Target, a YlxR domain-containing protein from Bacteria: MAEVTNKSRPRHVPQRTCVACRRTTVKRDLVRIVRTPEGTVEIDASGKKSGRGAYLCRAQQCWQSALKKERLDYALKTKLTPAEKEALLQYAHSLPAQSEEG
Starting design, an antibody Fv given as VH and then VL: VH: QVQLVQSGAEVKKPGSSVKVSCKASGGNFNEYFISWVRQAPGQGLEWMGRILVPFDIINYAQKFQGRVTITADKSTSTAYMELSSLRSEDTAVYYCARSNIFTVKFSNGLDYWGQGTLVTVSS VL: DIQMTQSPSSVSASVGDRVTITCRASQGISSYLAWYQQTPGKAPKLLIYAASNLQSGVPSRFSGSGSGTDFTLTISSLQPEDFATYYCQQSYGSLWTFGPGTKVDIK

Predicted starting complex, target first:
Amino acid sequence: MAEVTNKSRPRHVPQRTCVACRRTTVKRDLVRIVRTPEGTVEIDASGKKSGRGAYLCRAQQCWQSALKKERLDYALKTKLTPAEKEALLQYAHSLPAQSEEG
Amino acid sequence: QVQLVQSGAEVKKPGSSVKVSCKASGGNFNEYFISWVRQAPGQGLEWMGRILVPFDIINYAQKFQGRVTITADKSTSTAYMELSSLRSEDTAVYYCARSNIFTVKFSNGLDYWGQGTLVTVSS
Amino acid sequence: DIQMTQSPSSVSASVGDRVTITCRASQGISSYLAWYQQTPGKAPKLLIYAASNLQSGVPSRFSGSGSGTDFTLTISSLQPEDFATYYCQQSYGSLWTFGPGTKVDIK
């Protein structure tokens, strides 16, 4: 009997931490917000946009908390404008009120 | 250049279902909201619901909750709308329309529309 | 759901006239308001997004204004091709709605 030395596991699945609730999970279960090199703040659906990124759960409560407590500002090393905050909250309205597991 | 091409006209009997397709090309389908909007003869536009394609998050107008199913297939860049339990008042042109997640800061305008699919419900 | 109303329901005007159409939301929607033009037999066309921004390819005679609950679409000098029905649509939050439309007839 050969010992199973190959711990067959899927390709590496990157993990990231939500800046609001601090839960760590697979990157694809989070939404990336990016500050681009031009200084704009955007939603990065592809995960491939250049710039400093921060992650939030796919849950409205995390977005509201992150914006109210300026955690997203800190993570992106910027001061979000009122217009940027409103746009991010509008995007968050498309998300569930809270995550299915939380 | 973004294009949305819908499936052809359909004639259906009351009580049946219809499934309309909307194939996107010329852009990044994984960055869209796809909305479904219908228009009965001589009437205004009626928003039915939408799908946020990258995350499969769907919202339905309350009027259609329970009868409409919106889906997307990323591998074919195609969105679908299925309406069940058809009635004669469901006779309408059904449109798909997109907004880009990053469409012009702070806006979800429906900037590209399909050609429309006439669904006729008659006995 | 956020209800949208439009006024007037229809208007007859001459080429060159200034036409103003208003749209009211049942609650504040900030500037998440779009205007569409629809000619008979065709899909709607986006004219204005975010209350006041002109969509690419739309003539400059079209303009939008307002925020909160009250919004206006203005056609500064009506042209023959502007015979159409105009719809406002709110995109605030997750459940969107169209106004009932305003039909513009050219005399």

Residues were numbered sequentially along each chain. The target's site combined a helical stretch between Glu84 and Ser94, the strand residues Val31, Val41, Glu42 and Ile43, and loop residues including Ala45, Lys49, Arg58, Leu95 and Pro96. It therefore offered greasy patches, both kinds of charge, and exposed backbone.

In the starting model, VH supplied mostly apolar side chains: Phe33 against Ser94, Leu52 and Ile101 against Tyr91, Pro54 against Ala45, Phe55 against Val31 and Arg58, Phe102 against Glu42 and Lys49, and Phe106 against Ala87. VL worked along the helix, with Ser30 hydrogen-bonded to Glu86, Tyr32 against Glu86 and Gln90, and Tyr92 and Gly93 at Gln90. All structures and effects described here were computed: a model's judgement of each interface, not a laboratory assay, settled every comparison.

The first variant carried VH p.Ile57Gln + VH p.Asn59Gln, both in CDR-H2. Following these replacements, the binder was predicted to bind the target more weakly, and the starting design remained the current lead. Ile57 had rested on the target's Leu95, while Asn59 only grazed Ser94. Neither glutamine was placed reliably. Swapping an apolar side chain for a polar one beside a leucine may have cost favorable contact, though the pair was not separated.

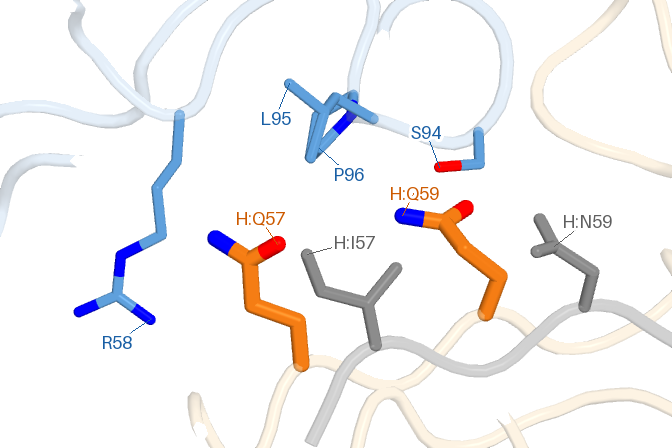
Close-up of VH p.Ile57Gln + VH p.Asn59Gln, with target residues Arg58, Ser94, Leu95 and Pro96 drawn; the old side chains are gray, the new ones orange and the target's residues blue. The close-ups each come from a single predicted structure, whose polar contacts are dashed; the text counts only contacts that most of the models share.

Next came VL p.Ser30Ala + VL p.Gly93Glu, in CDR-L1 and CDR-L3. Seemingly, this variant's predicted affinity was lower than that of the current lead, which stayed in place. Ser30 had hydrogen-bonded to the target's Glu86, and the backbone of Gly93 to Gln90. The model gave no trustworthy position for either new residue. Alanine has no hydroxyl with which to keep the first bond, a possible part of the loss; the share due to Gly93Glu was unknown.

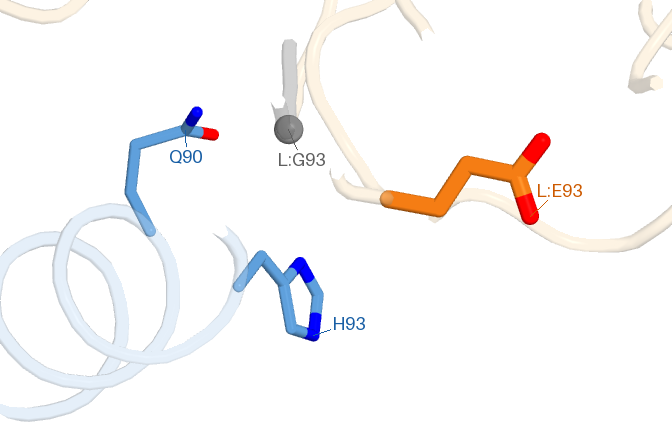
Close-up of VL p.Gly93Glu, with target residues Gln90 and His93 drawn.

The third variant joined VH p.Asn30Leu in CDR-H1 to VH p.Leu52Tyr in CDR-H2. It probably bound less strongly, by prediction, and was not carried forward. Asn30 had made only slight contact with the target's Ala45, whereas Leu52 sat firmly against Tyr91. No new contacts could be read with confidence. Tyrosine is bulkier than leucine and may not have fitted that spot, but Asn30Leu could equally have contributed.

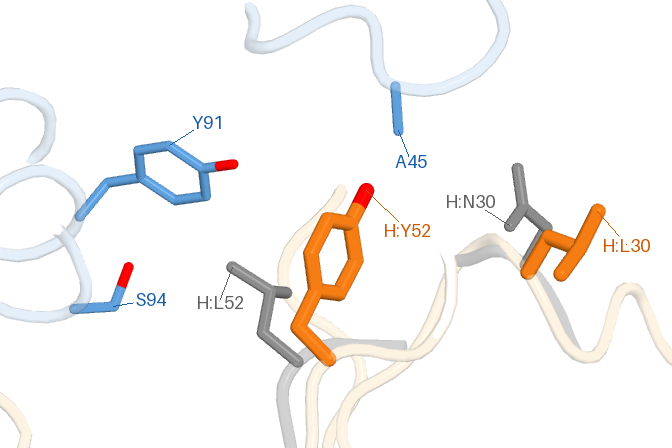
Close-up of VH p.Asn30Leu + VH p.Leu52Tyr, the variant laid onto the earlier design's pose, with target residues Ala45, Tyr91 and Ser94 drawn.

VH p.Asn30Asp then tested the CDR-H1 position by itself. Effect on predicted affinity: detrimental, so the current lead was kept. The replacement exchanged a neutral side chain for a negatively charged one of similar size. Asn30 had touched Ala45 only lightly, and the aspartate's own position was uncertain. The contacts did not explain the loss.

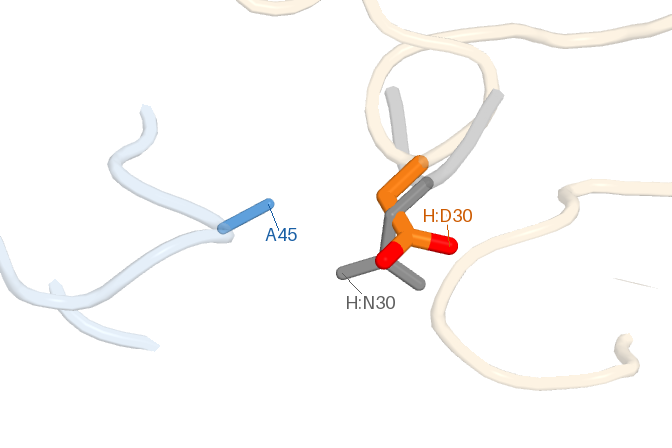
Close-up of VH p.Asn30Asp, with target residue Ala45 drawn.

VH p.Phe33Tyr, also in CDR-H1, added a single hydroxyl to an aromatic ring. Following this replacement, the binder was predicted to bind the target more weakly, and the lead did not change. Phe33 had packed against the target's Ser94. The tyrosine could not be positioned with confidence, but the extra polar group may have been poorly accommodated where a plain ring had fitted.

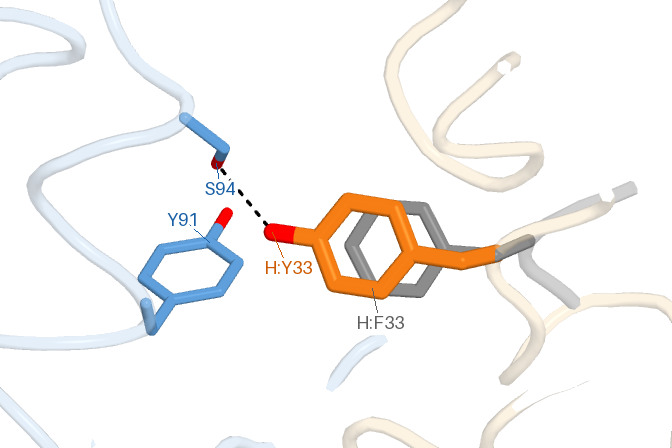
Close-up of VH p.Phe33Tyr, with target residues Tyr91 and Ser94 drawn.

The next variant combined VH p.Phe102Gln in CDR-H3 with VL p.Tyr32Leu in CDR-L1. Seemingly, its predicted affinity was lower than the current lead's, and it was set aside. Phe102 had lain against the target's Glu42 and Lys49, and Tyr32 against Glu86 and Gln90. Neither new contact was resolved. Both replacements removed an aromatic ring, which may have reduced the contact surface, but the result could not be assigned to one chain.

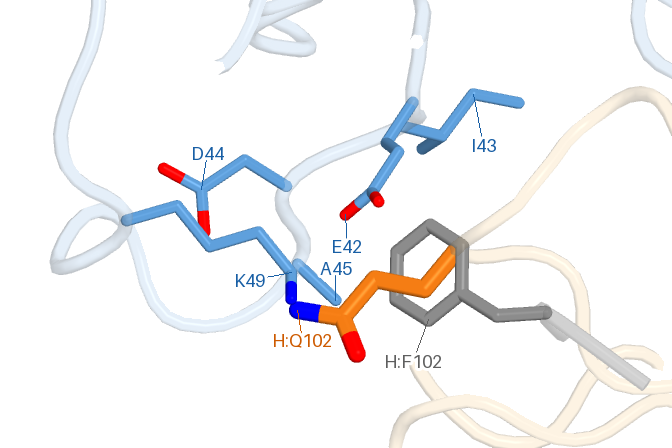
Close-up of VH p.Phe102Gln, with target residues Glu42, Ile43, Asp44, Ala45 and Lys49 drawn.

Two CDR-H3 replacements followed together, VH p.Phe102Asp + VH p.Phe106Pro. This variant probably bound less strongly, by prediction, and the lead stood. Phe102 had contacted Glu42 and Lys49, while Phe106 had covered Ala87 on the target's helix. No dependable arrangement emerged for the new pair. An aspartate near Glu42 would risk repulsion between like charges, but the loss of Phe106 was just as plausible a cause.

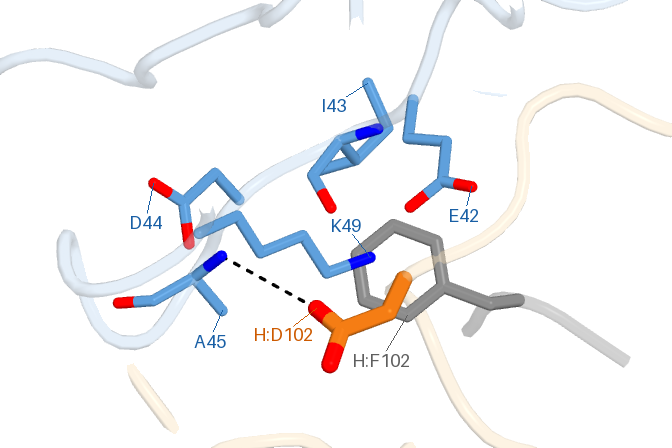
Close-up of VH p.Phe102Asp, with target residues Glu42, Ile43, Asp44, Ala45 and Lys49 drawn.

VH p.Asn59Asp returned to CDR-H2, this time as a lone replacement. Effect on predicted affinity: detrimental, and the current lead was retained. Asn59 had made no more than a faint contact with the target's Ser94. The aspartate brought a negative charge, but its placement was unclear, and so slight an original contact gave little basis for explaining the drop.

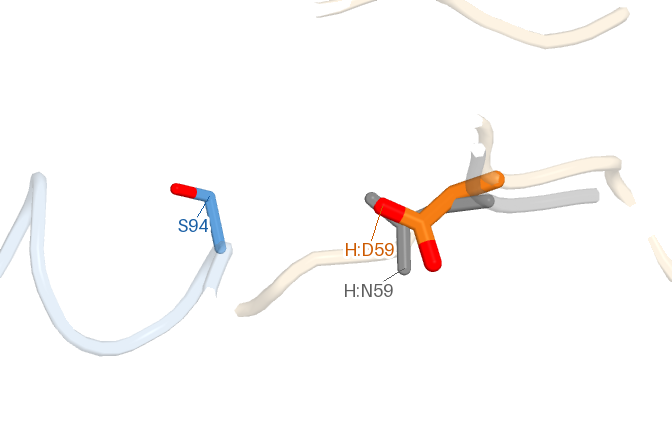
Close-up of VH p.Asn59Asp, with target residue Ser94 drawn.

VH p.Asn30Arg put a long, positively charged side chain at the CDR-H1 position. Following this replacement, the binder was predicted to bind the target about as strongly as before; the lead was left unchanged. Asparagine had brushed against Ala45, and arginine did the same. The unchanged contact agreed with the level result.

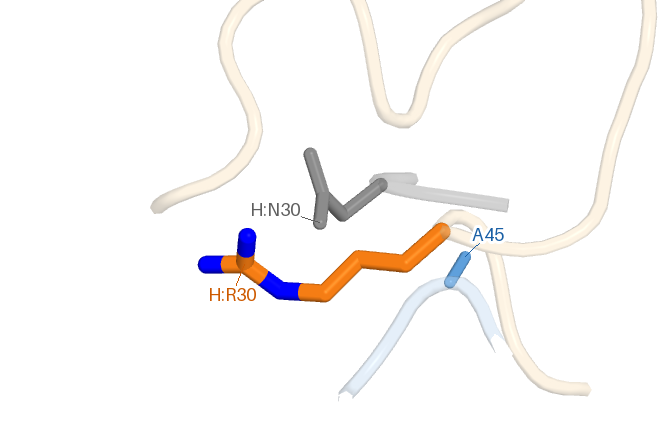
Close-up of VH p.Asn30Arg, with target residue Ala45 drawn.

VH p.Phe106Gly + VL p.Ser30Asn altered CDR-H3 and CDR-L1 at once. Seemingly, the variant's predicted affinity was lower than the current lead's, so it was not adopted. Phe106 had packed on the target's Ala87, and Ser30 had hydrogen-bonded to Glu86. Neither replacement had a clear predicted position. Glycine has no side chain to cover Ala87, a likely handicap, but the effect of Ser30Asn was not isolated.

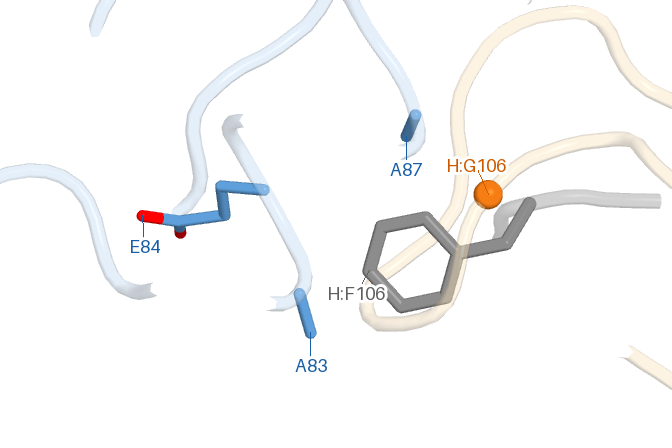
Close-up of VH p.Phe106Gly, with target residues Ala83, Glu84 and Ala87 drawn.

VH p.Phe55Tyr + VH p.Asp56Gly changed two neighbors in CDR-H2. This variant probably bound more strongly, by prediction, and it became the current lead. Tyr55 kept the packing of Phe55 on the target's Val31 and Arg58, and its backbone gained a hydrogen bond to Arg58. Residue 56 had no steady target contact before or after. The added bond may have helped, but the two replacements were never tested apart.

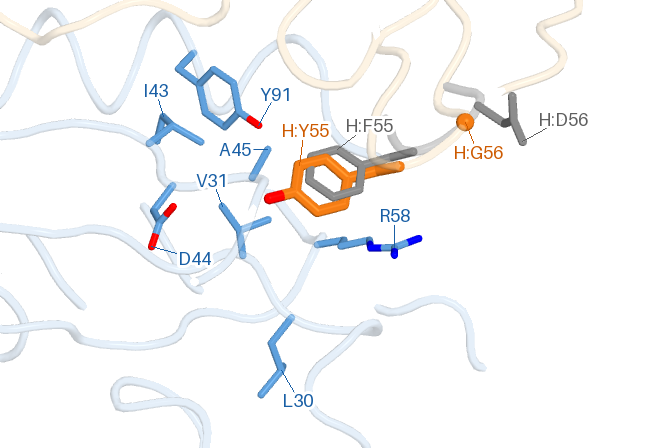
Close-up of VH p.Phe55Tyr + VH p.Asp56Gly, with target residues Leu30, Val31, Ile43, Asp44, Ala45, Arg58 and Tyr91 drawn.

On that new lead, VL p.Ser94Glu was tried in CDR-L3. Effect on predicted affinity: strongly detrimental, and the lead was kept. Ser94 had packed on the target's His93, and its side chain had hydrogen-bonded to that residue's backbone. The glutamate had no reliable predicted position. Being larger and charged, it probably could not take over the small serine's role.

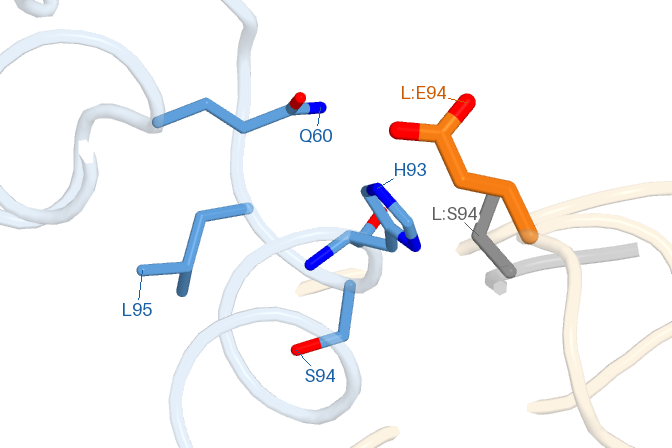
Close-up of VL p.Ser94Glu, the variant laid onto the earlier design's pose, with target residues Gln60, His93, Ser94 and Leu95 drawn.

VH p.Phe102Asn revisited CDR-H3 with a smaller, uncharged polar side chain. Following this replacement, the binder was predicted to bind the target much more strongly, and it became the current lead. In the preceding lead, Phe102 had packed on Ile43, Ala87 and Leu88. Asn102 instead packed on Glu42, and its side chain hydrogen-bonded to the backbone of Ile43. That polar contact probably outweighed the lost apolar packing, even though the backbone bond from Tyr55 to Arg58 disappeared.

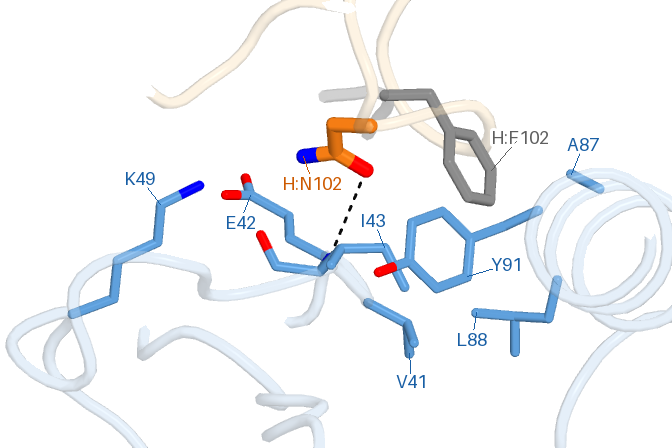
Close-up of VH p.Phe102Asn, with target residues Val41, Glu42, Ile43, Lys49, Ala87, Leu88 and Tyr91 drawn.

VH p.Tyr55Glu + VH p.Ile101Leu paired a CDR-H2 change with one in CDR-H3. Seemingly, the variant's predicted affinity was much lower than the current lead's, and it was dropped. Tyr55 had packed on the target's Val31 and Arg58, and Ile101 on Tyr91. Neither new side chain was placed with confidence. Glutamate lacks the ring that had covered Val31, which may have mattered more than any attraction to Arg58, but the milder Ile101Leu could not be excluded as a contributor.

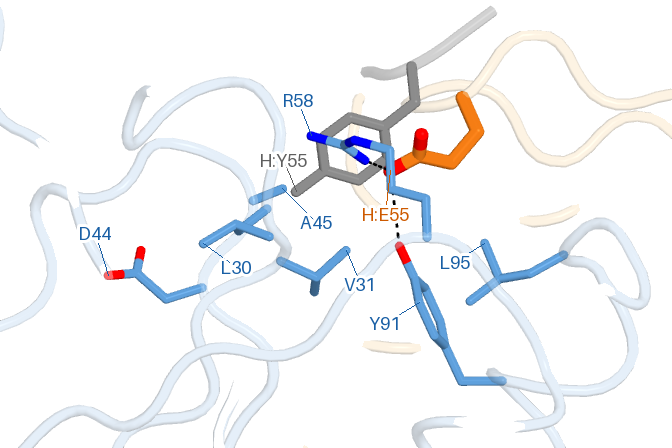
Close-up of VH p.Tyr55Glu, with target residues Leu30, Val31, Asp44, Ala45, Arg58, Tyr91 and Leu95 drawn.

VL p.Tyr32Trp enlarged an aromatic side chain in CDR-L1. This variant probably bound more strongly, by prediction, and it replaced the lead. Tyr32 had packed on the target's Gln90 alone; Trp32 packed on Glu86, Ala87 and Gln90 and also hydrogen-bonded to Glu86. The larger aromatic surface plausibly accounted for the broader contact.

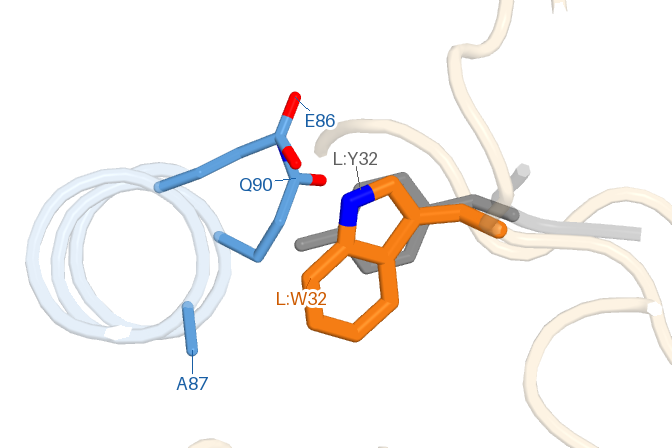
Close-up of VL p.Tyr32Trp, with target residues Glu86, Ala87 and Gln90 drawn.

VL p.Tyr92Lys exchanged a CDR-L3 ring for a flexible, positively charged chain. Effect on predicted affinity: detrimental, and the lead was retained. Tyr92 had packed on the target's Gln90, which Lys92 scarcely reached. VH Thr103 and the backbone of VL Ser91 gained contacts with Gln90, but VH Ile101 lost its packing on Ile43 and VL Trp32 its packing on Glu86. Loss of the aromatic surface probably outweighed the gains.

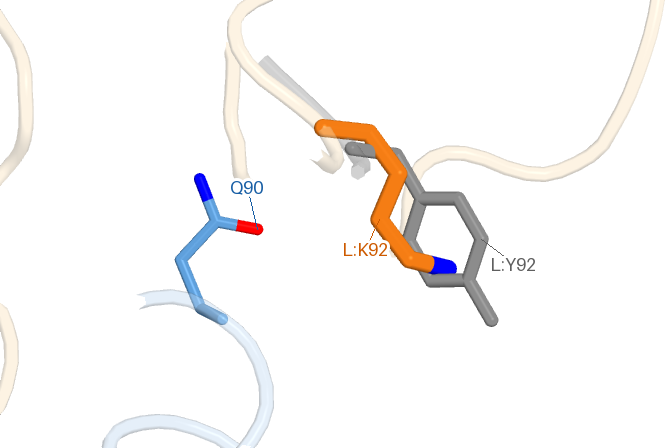
Close-up of VL p.Tyr92Lys, with target residue Gln90 drawn.

The best design overall was therefore the lead carrying VH p.Phe55Tyr + VH p.Asp56Gly + VH p.Phe102Asn + VL p.Tyr32Trp, predicted to bind much more strongly than the starting design.

Final design, VH and then VL: VH: QVQLVQSGAEVKKPGSSVKVSCKASGGNFNEYFISWVRQAPGQGLEWMGRILVPYGIINYAQKFQGRVTITADKSTSTAYMELSSLRSEDTAVYYCARSNINTVKFSNGLDYWGQGTLVTVSS VL: DIQMTQSPSSVSASVGDRVTITCRASQGISSWLAWYQQTPGKAPKLLIYAASNLQSGVPSRFSGSGSGTDFTLTISSLQPEDFATYYCQQSYGSLWTFGPGTKVDIK

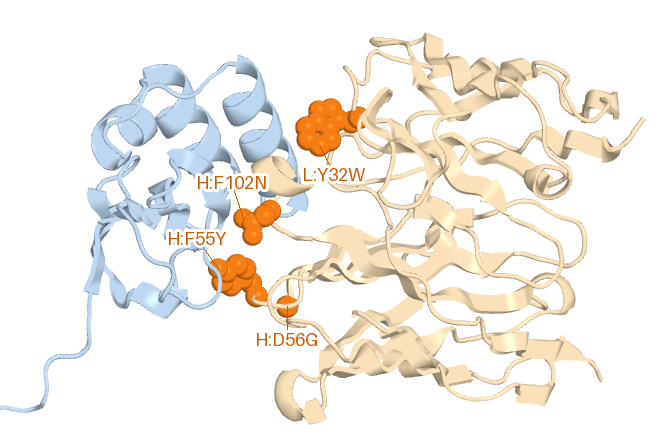
The whole final complex, with the target in pale blue, the binder in pale orange, and the side chains that differ from the start as orange spheres.

For this target, the predictions favored a binder that matched each patch in kind. Along the helix, VL position 32 wanted a large aromatic side chain, with tryptophan ahead of tyrosine, and VL Tyr92 was better left aromatic than made lysine. VL Ser94 was better left as a small, uncharged serine than made glutamate. VL Ser30 and Gly93 held hydrogen bonds to Glu86 and Gln90 and seemed worth keeping, though their replacements were only tested in company.

In VH, plain Phe33 was favored over tyrosine, beside Tyr91 and Ser94. Leu52, Ile57 and Ile101 supplied apolar contact with Tyr91, Pro96 and Ile43, but their replacements were always paired with others. Position 55 suited an aromatic residue over Val31 and Arg58, with the same caution. At position 102, asparagine was clearly favored over phenylalanine; glutamine and aspartate had failed to help only alongside other changes and in an earlier lead. Position 30 tolerated arginine but not aspartate, and aspartate was also unfavorable at position 59. Two salt bridges in the final model, VH Glu31 with Lys49 and VH Lys105 with Glu42, were never tested but looked sensible to preserve. Above all, the predictions advised against adding negative charge without a clear partner, and against trading well-packed rings for side chains that covered less of the target, unless, as at position 102, a new polar contact might repay the loss.